# Fitting a minibinder to an S100-type helical surface

The binder covers a helical, largely hydrophobic surface on its target, an S100/CaBP-9k-type calcium binding subdomain domain-containing protein from Elopomorpha. Leucines, methionines and valines dominate this patch, with a few charged side chains among them. Every structure and outcome here comes from computation, so the verdicts reflect predicted interface scores rather than measured affinities.

Target sequence: MGGSAFSSGKRDQPRPKTEPNLTSKKIPKSVPISKQLSSIKALARGTDLEKAMATALLVFYNSAGPDGRVSKGDVRELLVTQFQTFMQGQESKPKYKETMADLRKDEDKRIAVEDFMLFLLGLTVSSDLLTEIQGAGMQ

Starting 75-residue minibinder: NSAIIKIIIILVIIIVFFVQQFGEGALEKVLKIIDEDEPEEISQRVRKEIEENYDEIKDMPLGEVEEFAEKRLNQ

Backbone model:
Amino acid sequence: MGGSAFSSGKRDQPRPKTEPNLTSKKIPKSVPISKQLSSIKALARGTDLEKAMATALLVFYNSAGPDGRVSKGDVRELLVTQFQTFMQGQESKPKYKETMADLRKDEDKRIAVEDFMLFLLGLTVSSDLLTEIQGAGMQ
Amino acid sequence: NSAIIKIIIILVIIIVFFVQQFGEGALEKVLKIIDEDEPEEISQRVRKEIEENYDEIKDMPLGEVEEFAEKRLNQ
Repeated sequence: MGGSAFSSGKRDQPRPKTEPNLTSKKIPKSVPISKQLSSIKALARGTDLEKAMATALLVFYNSAGPDGRVSKGDVRELLVTQFQTFMQGQESKPKYKETMADLRKDEDKRIAVEDFMLFLLGLTVSSDLLTEIQGAGMQ
Repeated sequence: NSAIIKIIIILVIIIVFFVQQFGEGALEKVLKIIDEDEPEEISQRVRKEIEENYDEIKDMPLGEVEEFAEKRLNQ
């Protein structure tokens, strides 16, 4: 006469039904960016580069208005807050000065996502990280 | 040089990304940024790889572009 002890402690419910409040589409900027980024990182698909690019796009669109654009002033804030480690120590770099000077002119002008990604690319290409890798090859 | 090759591969992938996301009009904009901020030997090699292979790589998934570029540049 065998007894078995068990618990039904499986990781049980896949995807339970969400409550209506959790599916509300009326919270565009109330979702914290860190939570949105965690959702991207949980994606089972995509290379690390694709996830990084999707993250940058998400950061931009989280700040965008109904026209899908972000003011230059807000783009400047995105760069210094969301890319802080990347931006530290670059204030003397010509690309940094050029980018920030451009973003200070007409701060209310609306920037499309392509221009944001180009600003980010320029800062990345000129960054100390890439420059240090290039310097290992000695110019 | 392995570090220089990796940089060139990354830049090629980034170019393909911009073209896929924003259209062929983004190609020259991205190349201009690279020309302005990279050493000439890197920017010239990136332009060469794009000119020679664009029609093949512009529609590839980015992971495949990485493999393609690695095989090209490590031969």

Each round makes substitutions in the running best and is compared with it.

## The nonpolar patch and its margins

Round 1 combines L11->P with K29->F and brings a large predicted loss. In the starting design, binder L11 grazes target V125, while binder K29 forms a salt bridge with target E114 and rests against L118. The variant cannot be placed reliably. Proline may disrupt helix 1, and phenylalanine cannot keep the salt bridge, so either could be responsible.

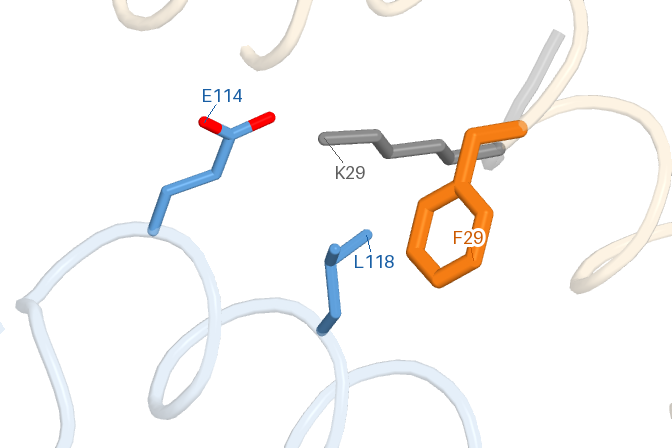
K29->F is overlaid on the earlier pose, with the old side chain gray, the new one orange, and target E114 and L118 blue. Each close-up shows one of several predicted models, with close polar atoms joined by dashes; the text follows the consensus of the predictions, so the two can differ.

In round 2, N1->S and I4->M are predicted to improve binding, and both enter the running best. Neither position holds a steady contact with the target before or after, which leaves the gain unexplained.

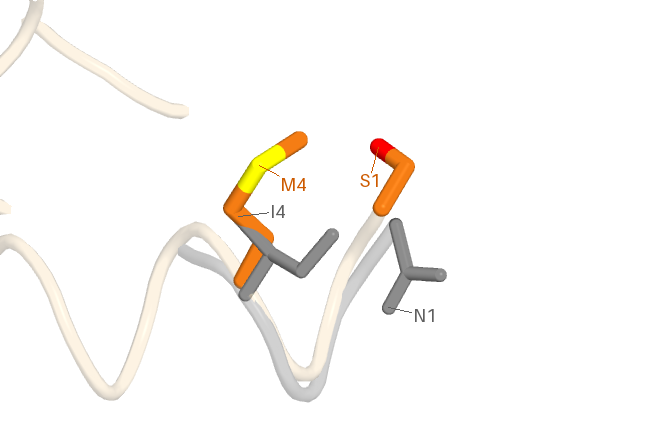
I4->M and N1->S, with the old binder laid onto the new pose and no target residue near enough to draw.

With Q21->K and L62->F in round 3, the modelled interaction gets weaker, and the pair is dropped. Binder position 21 still skims target L57, and binder position 62 still leans on target E50. The added charge or bulk may fit poorly, but the contacts reveal no cause.

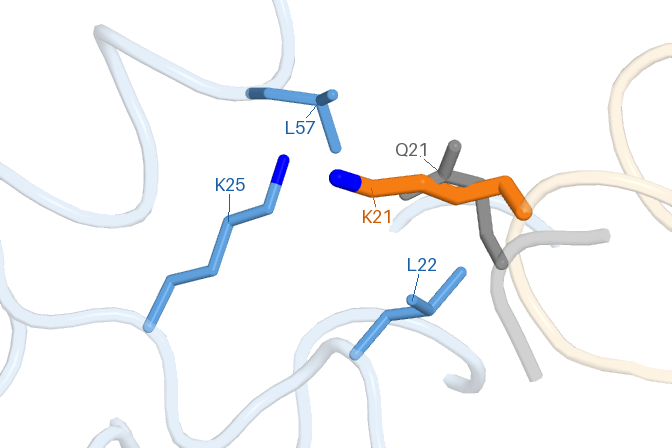
Q21->K beside target L22, K25 and L57.

## Around target V125

Round 4 tries I13->L and E38->F, which prove inferior by the score and are not kept. Binder residue 13 shifts from target E50 to L49. In the binder's loop, F38 retains the glutamate's contact with target V125 and also reaches L129. Touching more hydrophobic surface evidently does not guarantee a predicted gain.

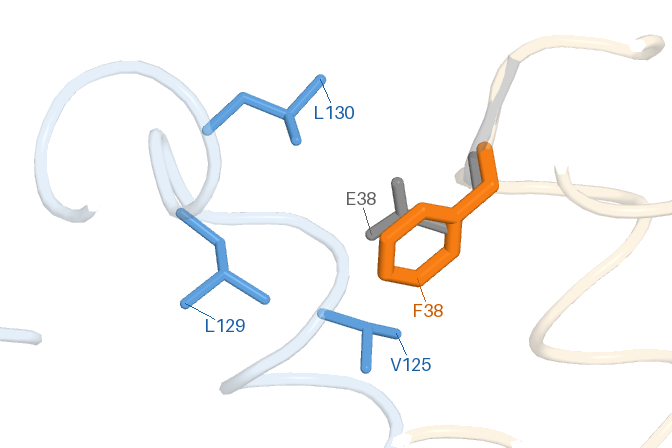
E38->F with target V125, L129 and L130.

Round 5 pairs E36->D with E38->M, and predicted affinity increases greatly. The binder's shorter D36 gives up a salt bridge to target K95, while its M38 lies against target V125 as the glutamate did. A flexible, uncharged chain plausibly suits that valine better than a carboxylate or a rigid ring, although neither substitution is tested alone. Both are carried forward.

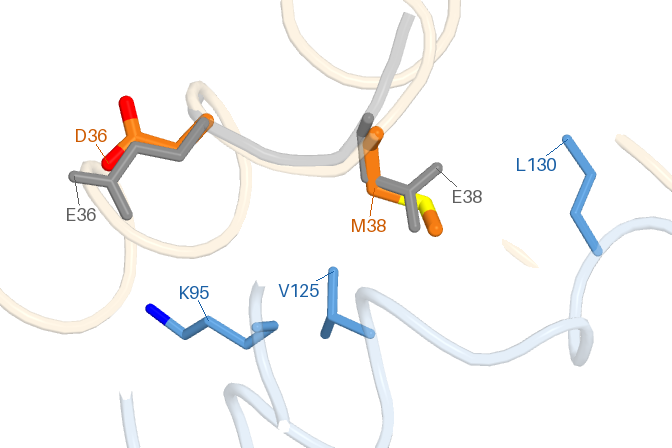
E38->M and E36->D near target K95, V125 and L130.

## Along binder helices 1 and 2

K6->F and F22->G, in round 6, are predicted to impair binding severely and are discarded. Binder K6 has no lasting target contact, but the ring of F22 covers target V113, E114 and M117. No dependable pose emerges for the variant. Glycine removes that ring and tends to loosen helices, making it the likelier cause.

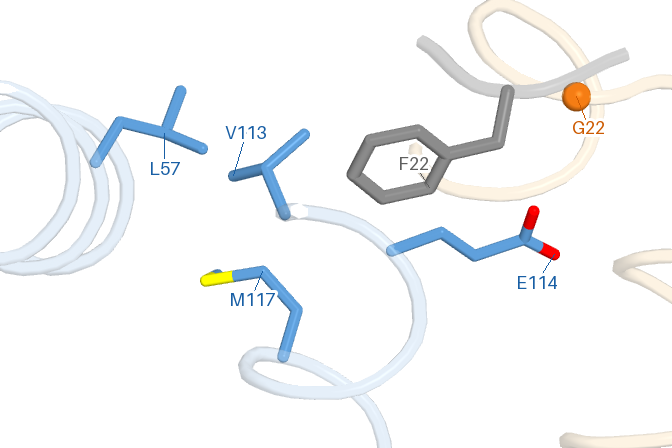
F22->G overlaid on the earlier pose, with target L57, V113, E114 and M117.

Round 7 introduces A3->L and I34->Y, leaving predicted affinity about the same. The binder's small A3 sits against target Q134, a contact that leucine loses. Meanwhile, binder Y34 settles onto target L121 and V125, where isoleucine only brushes V125. The two effects may cancel, and the running best stands.

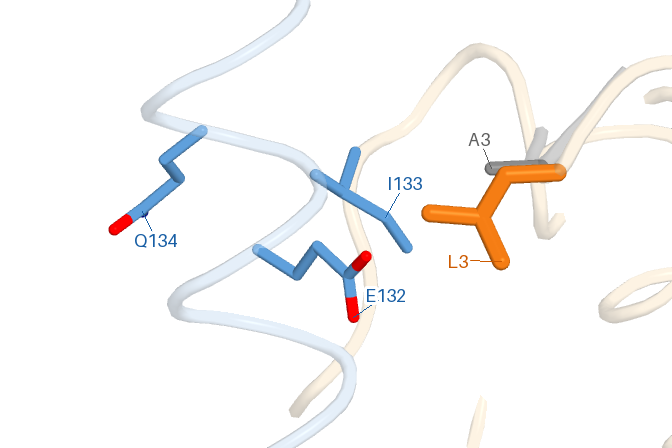
A3->L beside target E132, I133 and Q134.

Round 8 makes K6->E and A26->S, and the result is superior by the score, becoming the running best. Binder E6 now just reaches target I133, whereas the lysine has no steady partner. Binder S26 grazes target E114, much as alanine does. Such faint contacts do not account for the improvement.

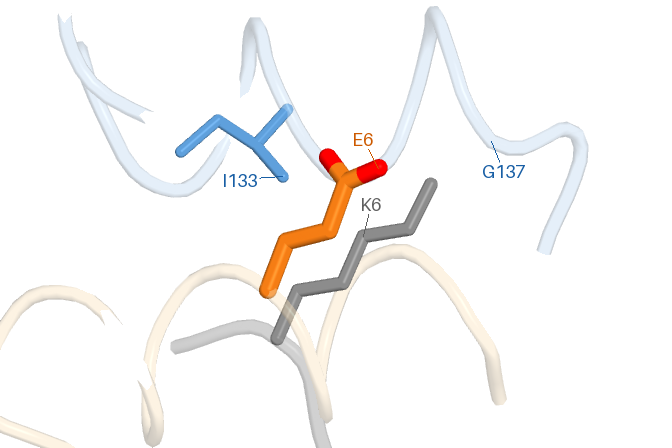
K6->E with target I133 and G137.

After F17->M and F22->A in round 9, the modelled interaction gets much weaker. In the running best, which is retained, F17 presses on target M53 and L57, and binder F22 on target V113, E114 and M117. The variant has no trustworthy placement. Removing both rings probably strips away too much nonpolar packing, even though methionine and alanine suit helices well.

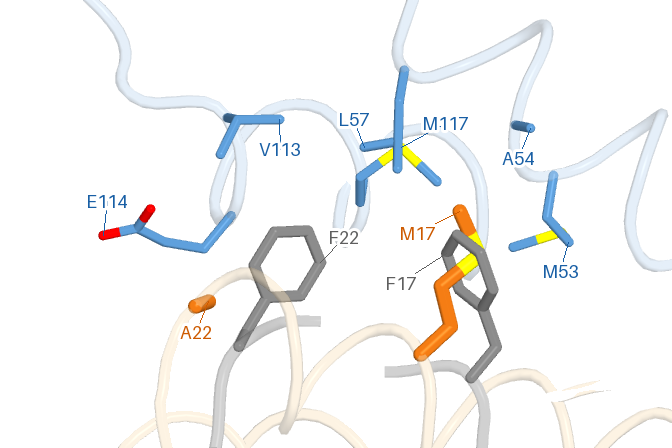
F17->M and F22->A among target M53, A54, L57, V113, E114 and M117.

Round 10, with D37->N and E66->G, is about level by the score and is not adopted. Binder D37 forms a salt bridge with target K95 and contacts V125 and S126; neutral asparagine keeps only V125. Binder position 66 has no steady target contact in either form. This suggests that the salt bridge is dispensable here.

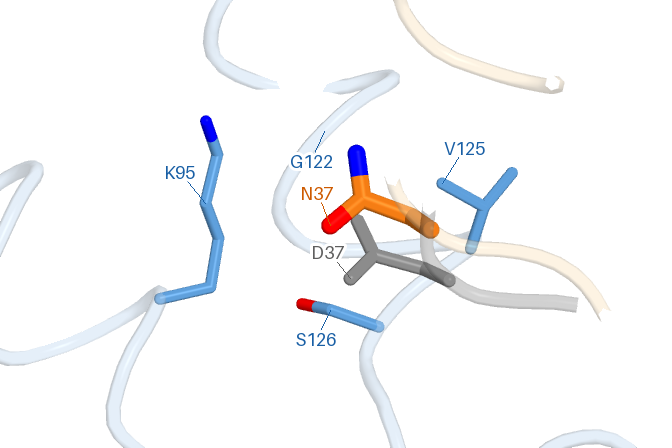
D37->N with target K95, G122, V125 and S126.

In round 11, I10->V and F18->W produce a large predicted loss and are set aside. Binder V10 rests on target L49, where isoleucine only skims L49 and I133. Binder W18 meets target M117, L118 and L121, just as phenylalanine does. The larger ring may crowd this site, though the contacts alone do not explain the loss.

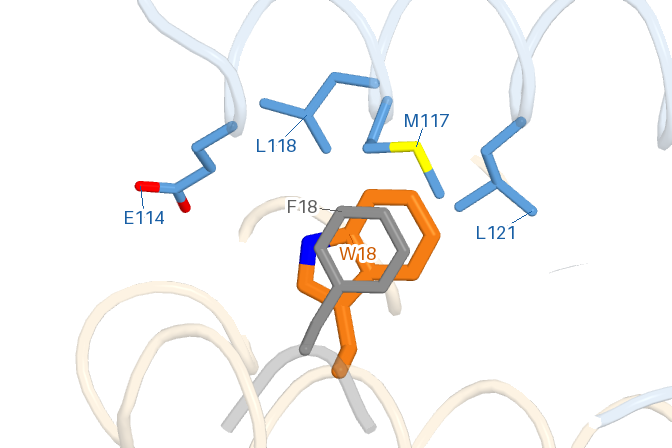
F18->W against target E114, M117, L118 and L121.

Round 12 brings A3->K and S26->H, and predicted affinity decreases sharply, so neither stays. Binder K3 loses alanine's contacts with target I133 and Q134, while binder H26 presses on target E114, which serine only grazes. Elsewhere, binder I7, F18 and K29 lose their respective links to target L130, L121 and E114, the last a salt bridge. The bulkier side chains may be nudging the whole binder out of position.

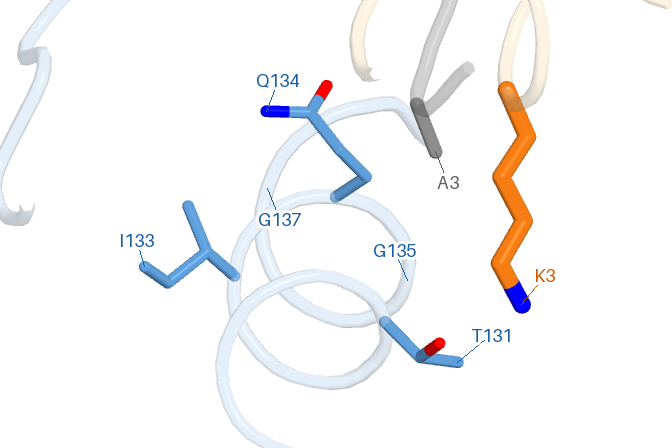
A3->K near target T131, I133, Q134, G135 and G137.

F17->Y and M38->W make the round 13 design far inferior by the score, and it is dropped. Binder Y17 keeps target M53 but loses L57, and binder W38 adds target L130 to V125. Binder I7 and D37 also part from target L130 and S126, respectively. Tryptophan may displace I7, or the tyrosine hydroxyl may sit badly in nonpolar surroundings.

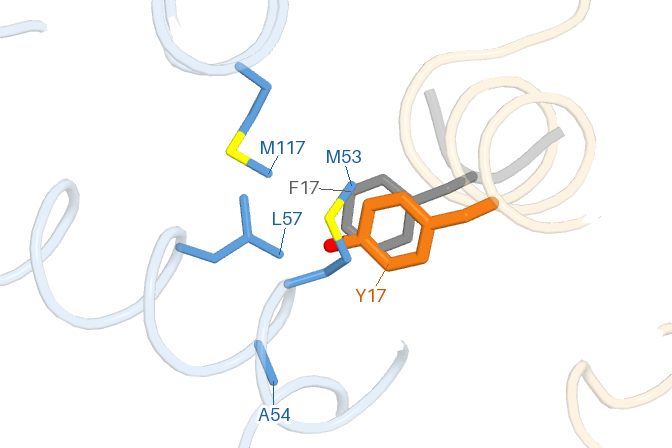
F17->Y with target M53, A54, L57 and M117.

Round 14 tests F18->L with F22->D, a pair predicted to impair binding greatly. The original rings together cover target V113, E114, M117, L118 and L121, and without them no reliable pose is found. Leucine offers less surface, while aspartate would put a negative charge near target E114, so both could contribute. The running best keeps its phenylalanines.

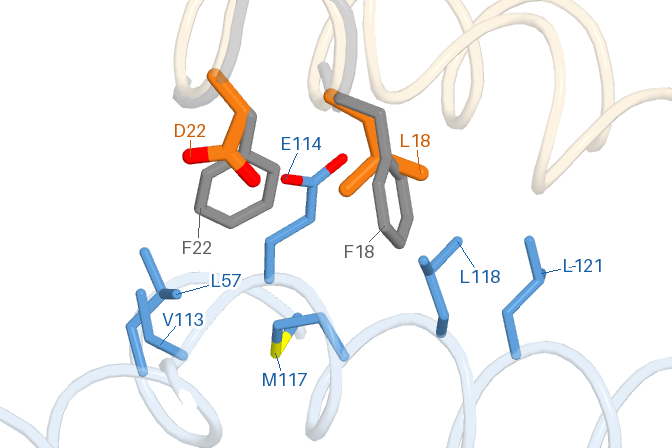
F22->D and F18->L overlaid on the earlier pose, with target L57, V113, E114, M117, L118 and L121.

With M4->F and E6->D in round 15, the modelled interaction is essentially unchanged, and neither is retained. Binder position 4 still lacks a steady partner, and the shorter D6 loses a glancing touch on target I133. Both positions appear peripheral to the interface.

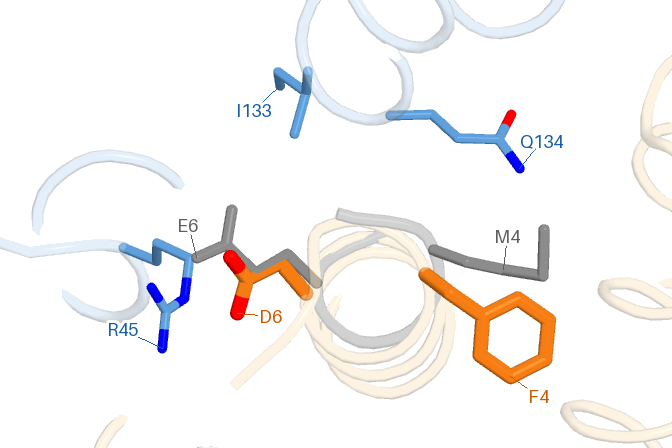
E6->D and M4->F with target R45, I133 and Q134.

## Around target L118 and L121

Round 16 applies F18->H and Q21->A, giving a large predicted loss, and both are discarded. Binder F18 nestles against target M117, L118 and L121, whereas binder Q21 merely brushes target L57. The variant's placement is uncertain. A polar histidine probably suits this greasy spot poorly, although a contribution from alanine cannot be excluded.

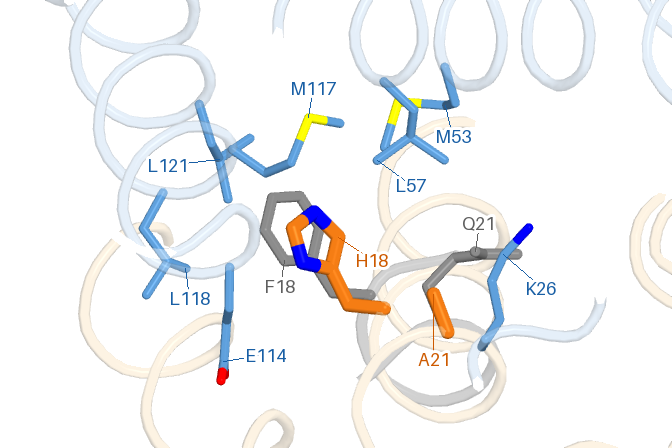
F18->H and Q21->A overlaid on the earlier pose, with target K26, M53, L57, E114, M117, L118 and L121.

In round 17, I13->Q and I33->Y yield no clear predicted gain or loss. Binder Q13 preserves the contact with target L49, and binder Y33 adds target G122 to L118 and L121. Binder F18 also picks up target M53, and binder L62 picks up target L49. The extra contacts bring no evident net benefit, so the running best remains.

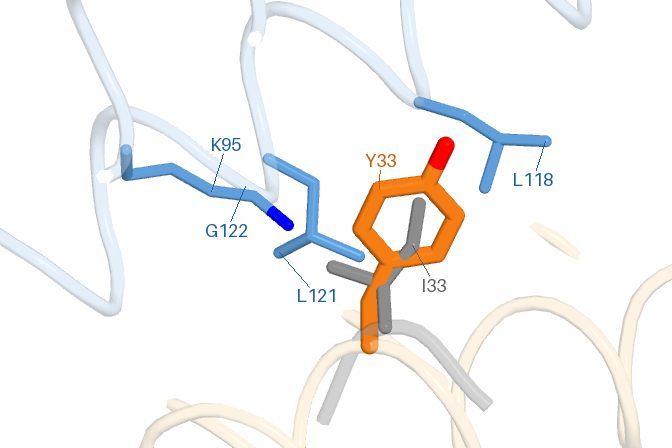
I33->Y beside target K95, L118, L121 and G122.

S1->D and I33->V, in round 18, leave predicted affinity roughly where it is and are not taken up. Binder position 1 has no steady target contact either way. The binder's smaller V33 keeps target L121 but loses L118, while its D37 gains packing against target K95. Position 33 thus seems to tolerate a range of sizes.

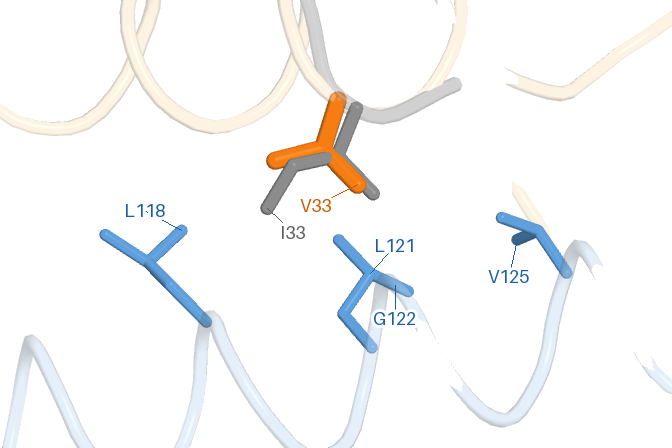
I33->V with target L118, L121, G122 and V125.

## The interface as a whole

The overall best is the round 8 design, carrying N1->S, I4->M, K6->E, A26->S, E36->D and E38->M. It is far superior to the start by the score, and its interface is predicted with confidence.

Final sequence: SSAMIEIIIILVIIIVFFVQQFGEGSLEKVLKIIDDDMPEEISQRVRKEIEENYDEIKDMPLGEVEEFAEKRLNQ

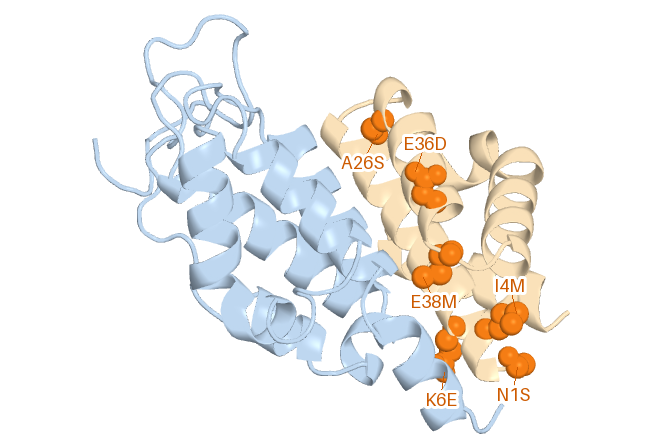
The whole final complex, with the target pale blue, the binder pale orange, and side chains that differ from the start as orange spheres.

Against this target, the predictions favor three phenylalanines on binder helix 1: F17 on target M53 and L57, F18 on target M117, L118 and L121, and F22 on target V113, E114 and M117. Every variant that alters one fares far worse, though always with a second substitution present. Binder I7, I14, V30 and I33 extend this nonpolar face.

At the margins, the predictions favor the binder's small A3 beside target I133 and Q134, its flexible M38 on target V125, and its K29 paired with target E114, all inferred from paired substitutions. Binder positions 13, 33 and 37 appear to allow some variation. The changes to avoid are proline or glycine within helix 1, lysine at position 3, aromatic rings at 29 or 38, and smaller, bulkier or more polar replacements for the central phenylalanines.